# Designing a minibinder against a DUF5615 domain-containing protein

The target is a DUF5615 domain-containing protein from the Bacteroidota/Chlorobiota group.

Target sequence: MNFSFLVDVNLPKYFSFFNDQNFVFVSDINLQMSDTEIWNYALKNELVILTKDTDFYNRFLVAENAPKIIYFQLGNCTLKQLHLYFNDNWDKIQSEIKNSKLIIAKENHIECIC

Starting binder sequence: MKFDEKEIEKLILRAHMNVKAKHENLTYDELIEYVTERATRRLKELYGDIDEKEAYKRVEELAKKKIKIVN

In silico complex, binder last:
Amino acid sequence: MNFSFLVDVNLPKYFSFFNDQNFVFVSDINLQMSDTEIWNYALKNELVILTKDTDFYNRFLVAENAPKIIYFQLGNCTLKQLHLYFNDNWDKIQSEIKNSKLIIAKENHIECIC
Amino acid sequence: MKFDEKEIEKLILRAHMNVKAKHENLTYDELIEYVTERATRRLKELYGDIDEKEAYKRVEELAKKKIKIVN
């Protein structure tokens, strides 16, 4: 199954792994979008949220209707480190998102909430 | 014990958040144990007179279905 993604402002836009038509960038819609607006946009457009922001994880916990979310809990890393991370893990994350409502992507493992 | 599965799942997810906020380097078994203990305690707080052993078993079963780790 092919997924499309909504990339939050806390992830790099000019990033080799986000370089096709499956990626919509919050910064291209409205730099001032609230987390609520991002959430609703993702729901309406069937997009998987990519974010480093804990707020979407917290919203997932209490929501009746949630978009799929990939939450990157990687701490402070350079673009090079992020590229290496995606090089090692992006295929695995894409494989798991089909059956997951939430993925917590960590340095040493991936937690999937089904 | 006849609690709604969706209600138990909500307690599990909140317990997961709380356990992860307090513990950084848990094995899967430790994560499930702590999540199950916390969610079961919350269930007892909400509903009082429950069979704690039966509740723990049910919560643990659902936590294992809900939470997966991929290495």
């Amino acid at each position: 199954m092919n997924f499309s993604f909504l990339v939050d402002v806390n992830l790099p836009k000019y990033f080799s792994f986000f370089n096709d038509q499956n990626f919509v960038f919050v910064s291209d819609i409205n730099l001032q979008m609230s987390d609520t607006e991002i959430w609703n946009y993702a729901l309406k457009n069937e997009l998987v949220i990519l974010t480093k922001d804990t707020d979407f994880y917290n919203r997932f916990l209490v929501a009746e209707n949630a978009p799929k979310i990939i939450y990157f809990q990687l701490g402070n890393c350079t673009l090079k480190q992020l590229h290496l991370y995606f090089n090692d893990n992006w295929d695995k994350i894409q494989s798991e998102i089909k059956n997951s409502k939430l993925i917590i992507a960590k340095e040493n493992h991936i937690e999937c909430i089904c | 014990m006849k609690f709604d599965e969706k209600e138990i799942e909500k307690l599990i997810l909140r317990a997961h958040m709380n356990v992860k906020a307090k513990h950084e380097n848990l094995t899967y078994d430790e994560l499930i144990e702590y999540v199950t203990e916390r969610a079961t305690r919350r269930l007892k707080e909400l509903y009082g007179d429950i069979d704690e052993k039966e509740a723990y078993k049910r919560v643990e079963e659902l936590a294992k279905k809900k939470i997966k780790i991929v290495n």

Every structure and binding effect here is computed rather than measured.

## Design 1: I67Q + K68I

Problem: In the binder's strand, Ile67 rests against target Ile113, while Lys68 forms a salt bridge with target Glu96 and a backbone hydrogen bond with Cys112. What happens when I67Q + K68I reverses their polarity?

Solution: The design ranks far worse, and no reliable binding pose emerges. Losing both a hydrophobic contact and a charge pair may be responsible, but their effects cannot be separated.

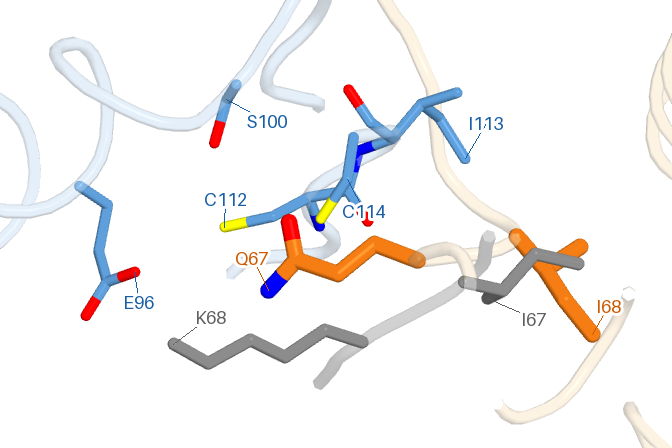
I67Q + K68I is overlaid on the earlier pose near target Glu96, Cys112 and Ile113, with old side chains gray, new ones orange and target residues blue. Dashes in these pictures mark polar contacts in a single prediction; only those that persist from model to model count as bonds in the text.

## Design 2: K10R

Problem: Lys10, in the binder's first helix, forms a salt bridge with target Glu64. How does K10R, which keeps the charge, compare?

Solution: Predicted affinity is about unchanged, so the starting design stays. Arg10 makes no lasting target contact, suggesting that this bridge contributes little.

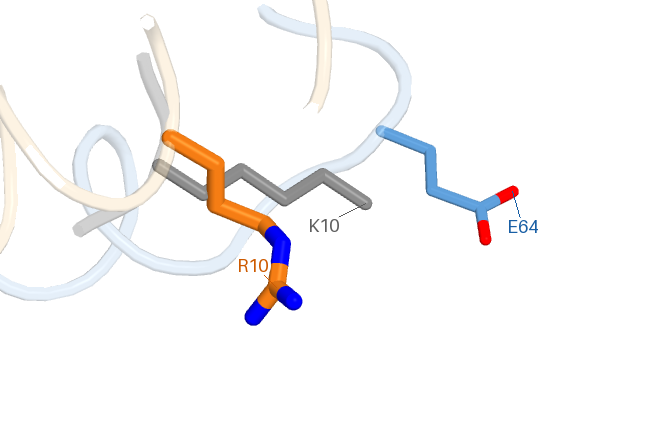
K10R is shown with target Glu64.

## Design 3: R14L + K66R + I67Y + K68Y

Problem: Binder Arg14 grazes target Val62. Lys66, in the third helix, lies against target Ile113 and hydrogen-bonds with Cys114, close to the like-charged Lys101. What follows from R14L + K66R + I67Y + K68Y, which also replaces the residues facing target Ile113 and Glu96?

Solution: There is a large predicted loss, and the binder's placement becomes uncertain. Adjacent tyrosines may disturb the strand, though any of these substitutions could contribute.

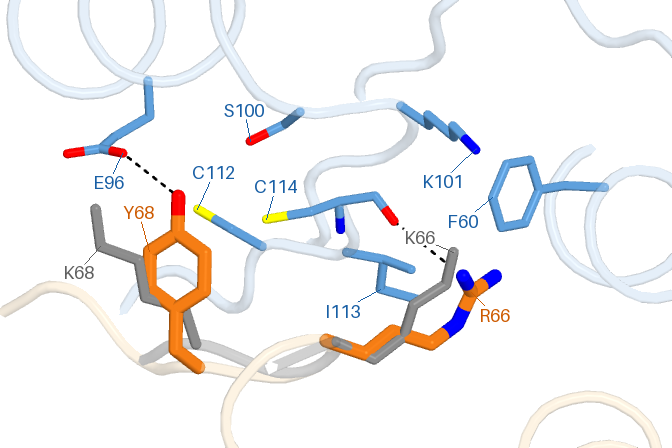
K66R and K68Y are shown near target Glu96, Lys101 and Cys112 to Cys114.

## Design 4: R14H + K66S

Problem: Binder Arg14 only skims target Val62, and Lys66 contacts target Ile113 and Cys114 beside Lys101. What does R14H + K66S do?

Solution: It ranks better and becomes the running best. His14 packs against target Leu61 and hydrogen-bonds to its backbone, while Ser66 keeps the backbone bond with Cys114. Binder Leu13 and Lys68 gain packing against target Leu61 and Glu96, respectively. Relief of repulsion from Lys101 may help, but neither substitution is tested alone.

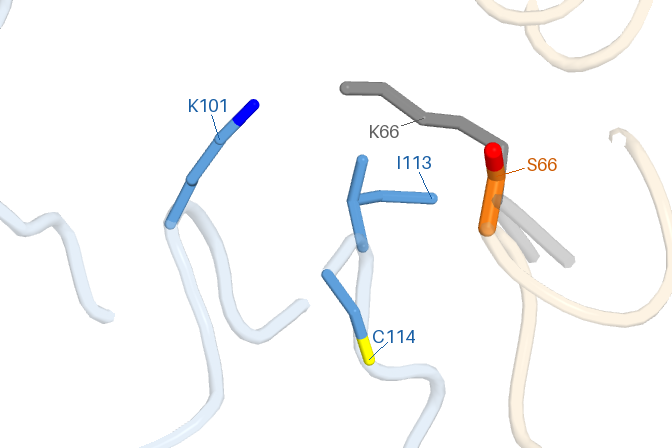
K66S is shown with target Lys101, Ile113 and Cys114.

## Design 5: I67V

Problem: Binder Ile67 now only brushes target Cys112 and Ile113. What is the effect of shortening it with I67V?

Solution: The predicted effect is negative. Val67 makes the same faint contacts, and binder Lys68 loses its packing against target Glu96. A smaller side chain may support the strand less well, though the contacts do not establish this.

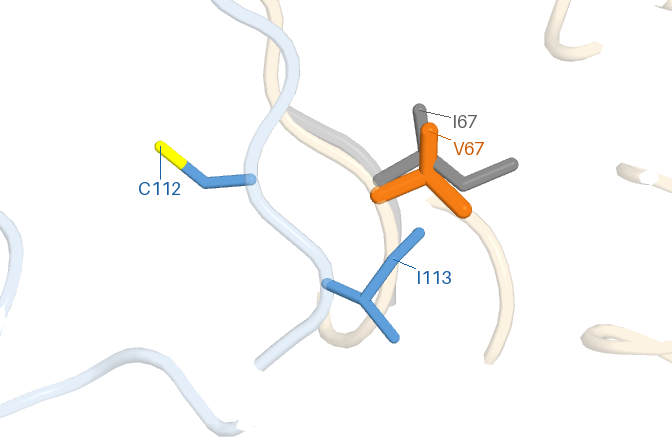
I67V is shown with target Cys112 and Ile113.

## Design 6: N25Q

Problem: Asn25, in a binder loop, lightly touches target Asn108. Does lengthening it with N25Q matter?

Solution: The design ranks about level with the running best, which is retained. Gln25 has no persistent target contact, so the original touch probably adds little.

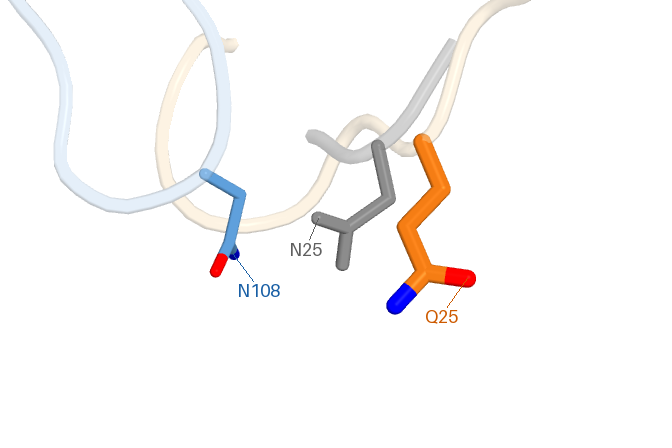
N25Q is shown with target Asn108.

## Design 7: I67L

Problem: Binder Ile67 sits at the fringe of target Cys112 and Ile113. How does I67L, which changes shape but keeps size, fare?

Solution: The predicted effect is neutral, and Ile67 stays. Leu67 makes similar light contacts, while binder Leu13 and Lys68 lose packing against target Leu61 and Glu96. That Lys68 loss therefore cannot by itself explain the valine result, and side-chain size may matter more.

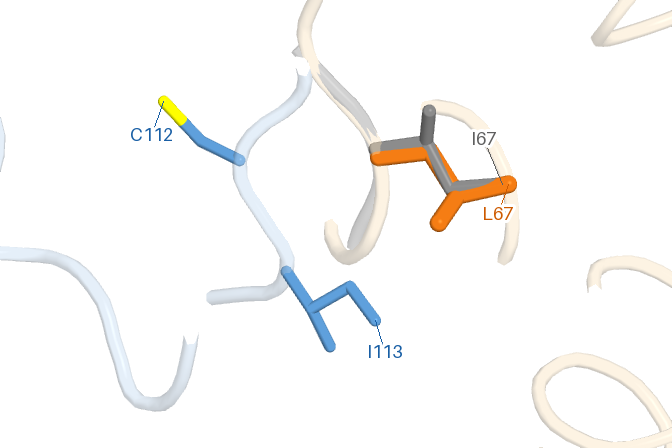
I67L is shown with target Cys112 and Ile113.

## Design 8: K65R + K68R

Problem: Lys65, in the binder's third helix, grazes target Cys114, and Lys68 pairs with target Glu96. How does K65R + K68R compare?

Solution: It is inferior by the score. Arg65 still grazes Cys114. Arg68 keeps the salt bridge, hydrogen-bonds to target Ser100 and packs against Cys112 and Cys114 instead of Glu96. These added contacts leave the loss unexplained, and either substitution could cause it.

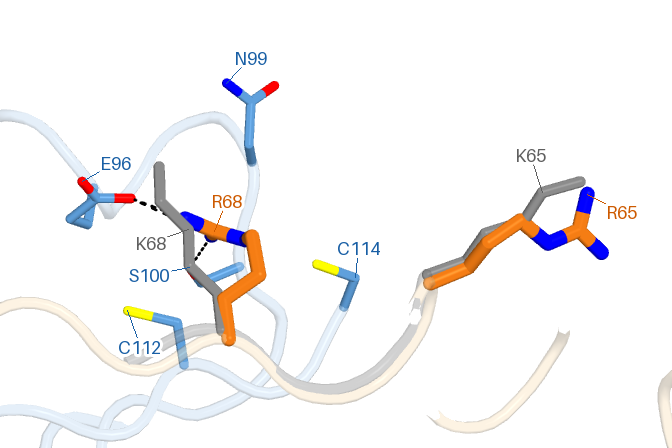
K65R + K68R is shown near target Glu96, Ser100, Cys112 and Cys114.

## Design 9: K68L

Problem: Binder Lys68 meets target Glu96 with both its charge and its carbon chain. What does K68L do alone?

Solution: Predicted affinity falls. Leu68 keeps the backbone bond with target Cys112 and packs against Cys114, but the salt bridge disappears. A positive partner for Glu96 appears useful, although the arginine design suggests that charge alone guarantees nothing.

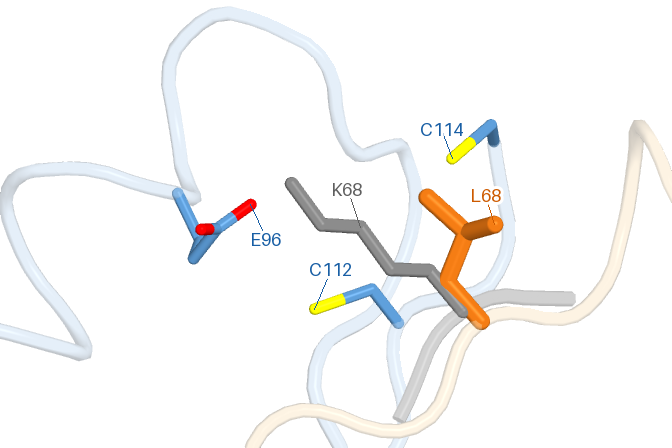
K68L is shown with target Glu96, Cys112 and Cys114.

## Design 10: V70A

Problem: Val70, in the binder's strand, nestles against target Lys92 and Glu96 and shares a backbone hydrogen bond with Ile110. How much does V70A change things?

Solution: The design ranks far worse. Ala70 retains those partners, though binder Leu13 and Lys68 lose packing against target Leu61 and Glu96. The contacts alone do not explain so large a drop. Valine probably fills this space more fully, and its branched side chain favors a strand.

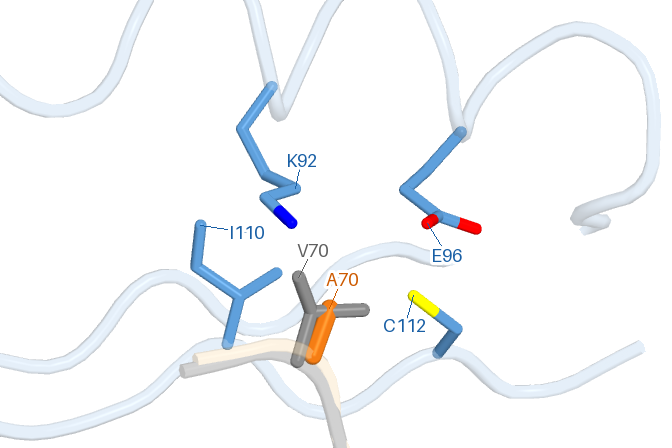
V70A is shown with target Lys92, Glu96 and Ile110.

## Design 11: N25G

Problem: Binder Asn25 makes only glancing contact with target Asn108. What happens when N25G removes the side chain?

Solution: There is no appreciable predicted gain or loss, and Asn25 stays. Gly25 forms no stable target contact, again suggesting that this side chain is dispensable.

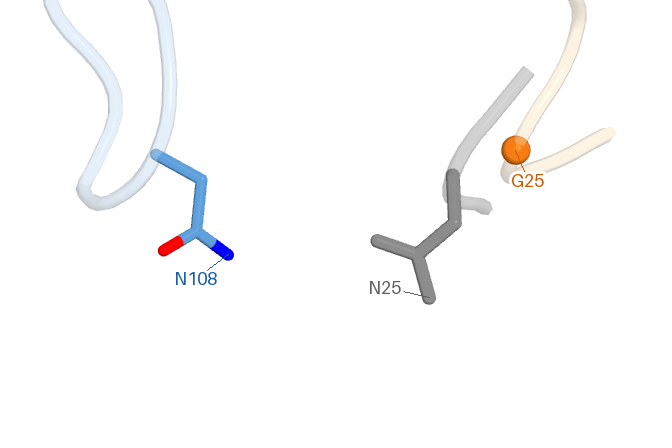
N25G is shown with target Asn108.

## Design 12: M17I + S66I

Problem: Met17, in the binder's first helix, lies against target Tyr57 and Leu61, while Ser66 bonds to the backbone of target Cys114. What comes of M17I + S66I?

Solution: The result is a predicted loss. Both isoleucines keep those contacts, binder Glu9 gains a salt bridge with target Lys101, and binder Lys68 loses packing against Glu96. Branching near the backbone may suit these helices poorly, but the contacts identify no clear cause.

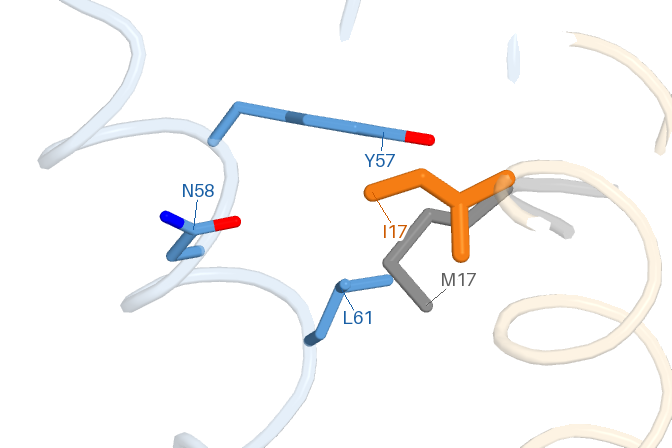
M17I is shown with target Tyr57, Asn58 and Leu61.

## Design 13: N25D

Problem: Binder Asn25 sits at the edge of target Asn108. Does adding a negative charge with N25D make a difference?

Solution: Predicted affinity holds about steady, and the running best stands. Asp25 finds no consistent target partner. This position seems indifferent to the changes in length and charge tried here.

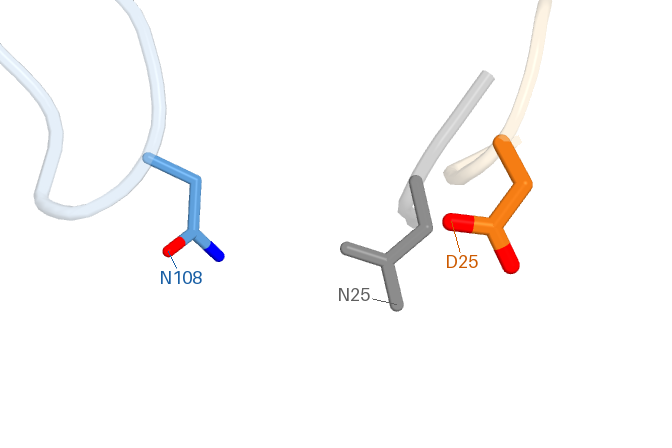
N25D is shown with target Asn108.

## Design 14: L13M

Problem: Leu13, in the binder's first helix, packs against target Phe60 and Leu61. How does the more flexible side chain of L13M fare?

Solution: It ranks worse. Met13 contacts target Ile113 instead, leaving both former partners. Leucine's compact, branched shape probably fits this hydrophobic patch better.

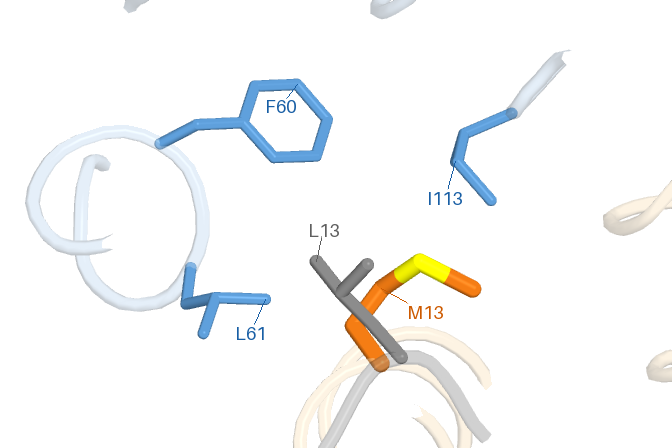
L13M is shown with target Phe60, Leu61 and Ile113.

## Design 15: K20S

Problem: Lys20, in the binder's first helix, packs against target Glu111 and forms a salt bridge with it, while lying near target Lys106. What is the net effect of K20S?

Solution: Predicted affinity rises sharply, making this the running best. Ser20 hydrogen-bonds with Lys106 and Glu111. Binder His23, Leu26 and Leu31 gain contacts with target Lys106, His109 and Glu111, respectively, although binder Leu13 lets go of Leu61. Removing a long, positive side chain beside Lys106 probably eases repulsion and lets the surfaces approach, outweighing the lost bridge.

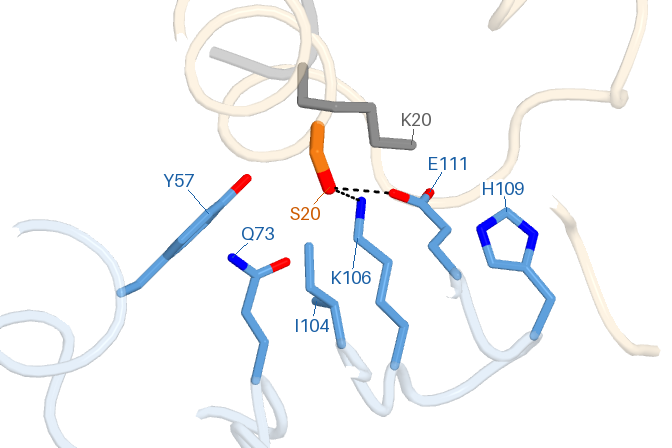
K20S is shown near target Lys106, His109 and Glu111.

## Design 16: E9Y

Problem: Glu9, in the binder's first helix, has no regular target contact. What does E9Y do there?

Solution: The predicted effect is positive, and the substitution is carried forward. Tyr9 hydrogen-bonds to the backbone of target Cys114, plausibly because its long, rigid side chain reaches that far. Elsewhere, binder Asn25 gains a hydrogen bond with target Asn108, and binder Leu26 loses its bond with His109.

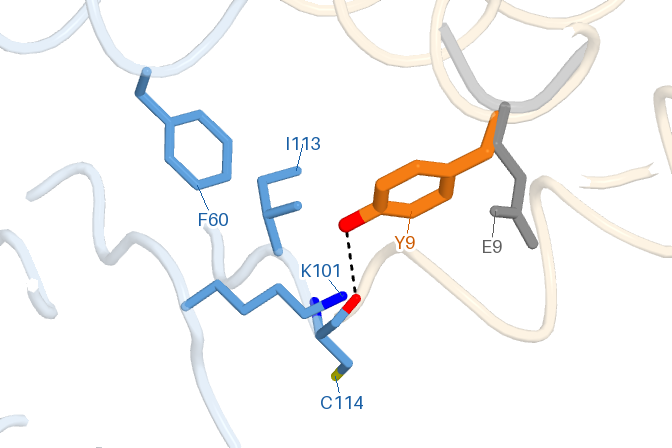
E9Y is shown near target Phe60, Lys101, Ile113 and Cys114.

## Design 17: D4P + H14L + H16Y + M17G

Problem: Asp4, in a binder loop, makes no sustained target contact. In the first helix, His14 rests on target Leu61, His16 hydrogen-bonds to Tyr57 and Glu111 and touches Ile113, and Met17 covers Tyr57 and Leu61. How does D4P + H14L + H16Y + M17G compare?

Solution: It is superior by the score and becomes the running best. Tyr16 packs against target Tyr57, Ile104 and Ile113 while hydrogen-bonding to Glu111. Pro4 stays clear of the target, and Leu14 and Gly17 only skim it. The larger ring may suit this hydrophobic patch, but no substitution can be credited alone. Binder Ser20 loses its hydrogen bonds, hinting that its earlier benefit came mainly from removing lysine.

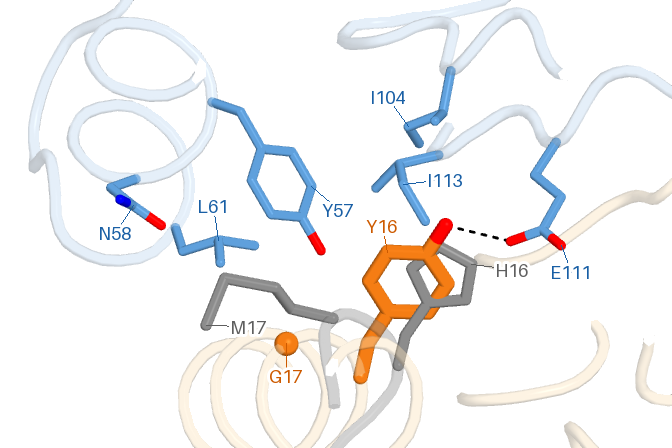
H16Y and M17G are shown near target Tyr57, Leu61, Ile104, Glu111 and Ile113.

## Design 18: Y16K + V70Y

Problem: Binder Tyr16 contacts target Tyr57, Ile104, Ile113 and Glu111, while Val70 sits against target Lys92 and Glu96. What follows from Y16K + V70Y?

Solution: Predicted affinity drops. Lys16 trades aromatic packing for a salt bridge with Glu111, bringing positive charge near target Lys106. Tyr70 adds packing against target Cys112 and a hydrogen bond to Glu96, but binder Lys68 loses its salt bridge and Asn71 its backbone hydrogen bond to target Lys92. Repulsion, lost packing or crowding could each contribute.

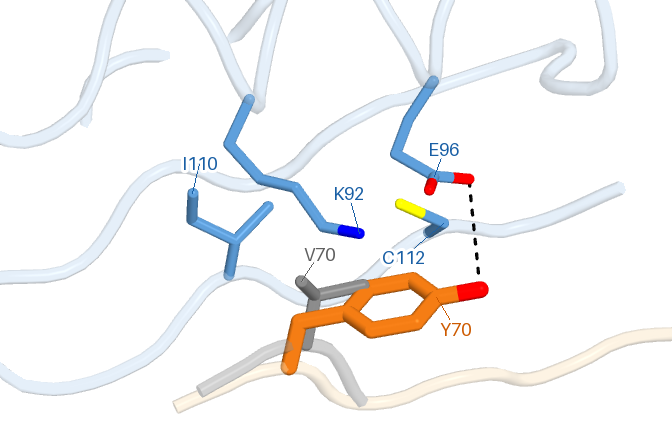
V70Y is shown with target Lys92, Glu96, Ile110 and Cys112.

## Design 19: L14E

Problem: Binder Leu14 brushes target Leu61 and Val62. What does the charged substitution L14E do?

Solution: The ranking is essentially the same, and Leu14 stays. Glu14 makes no lasting target contact, suggesting that this position is now peripheral.

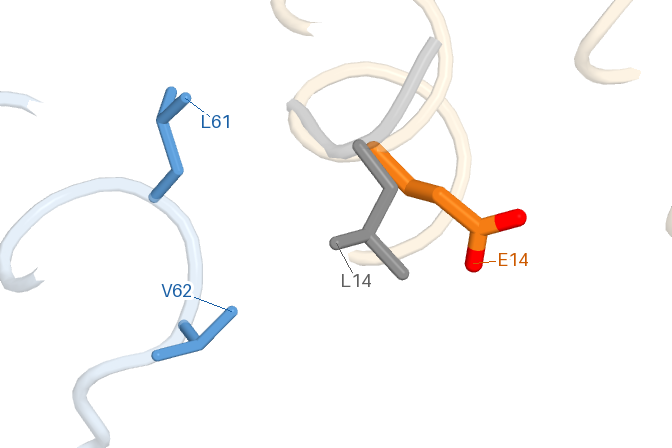
L14E is shown with target Leu61 and Val62.

## What the predictions favor

Design 17 is the best overall. It ranks far better than the start and has a confidently predicted interface, carrying D4P + E9Y + R14L + H16Y + M17G + K20S + K66S.

Final binder sequence: MKFPEKEIYKLILLAYGNVSAKHENLTYDELIEYVTERATRRLKELYGDIDEKEAYKRVEELAKKSIKIVN

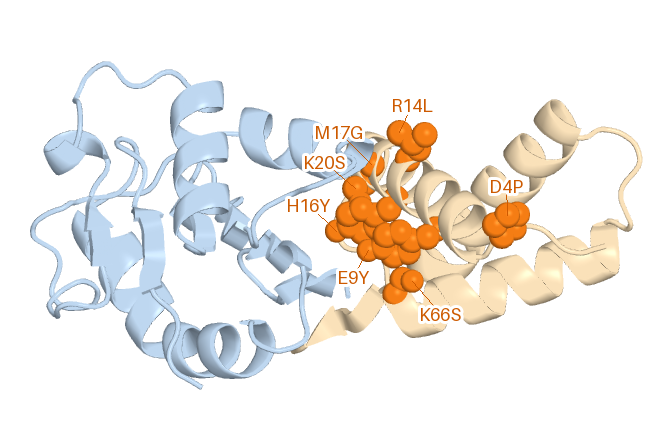
The final complex shows the target in pale blue and the binder in pale orange, with side chains that differ from the start as orange spheres.

The predictions favor a binder strand whose backbone pairs with target Ile110 and Cys112. On that strand they prefer a hydrophobic residue of isoleucine or leucine size at 67, lysine at 68 facing target Glu96, and valine at 70 against target Lys92 and Glu96. Binder Ser66, Ile69 and Asn71 add contacts with target Cys114, His109 and Lys92, respectively.

On the binder's first helix, the predictions favor tyrosine at 9 reaching target Cys114, leucine at 13 against Phe60, and a small, uncharged residue at 20. Tyrosine at 16 appears to suit target Tyr57, Ile104, Ile113 and Glu111, though it is never tested alone. Binder positions 10, 14 and 25 look more tolerant.

The predictions argue against shrinking binder residues 67 or 70, removing the charge at 68, and placing lysine beside target Lys106 or, less certainly, Lys101, even where it offers a salt bridge or extra packing.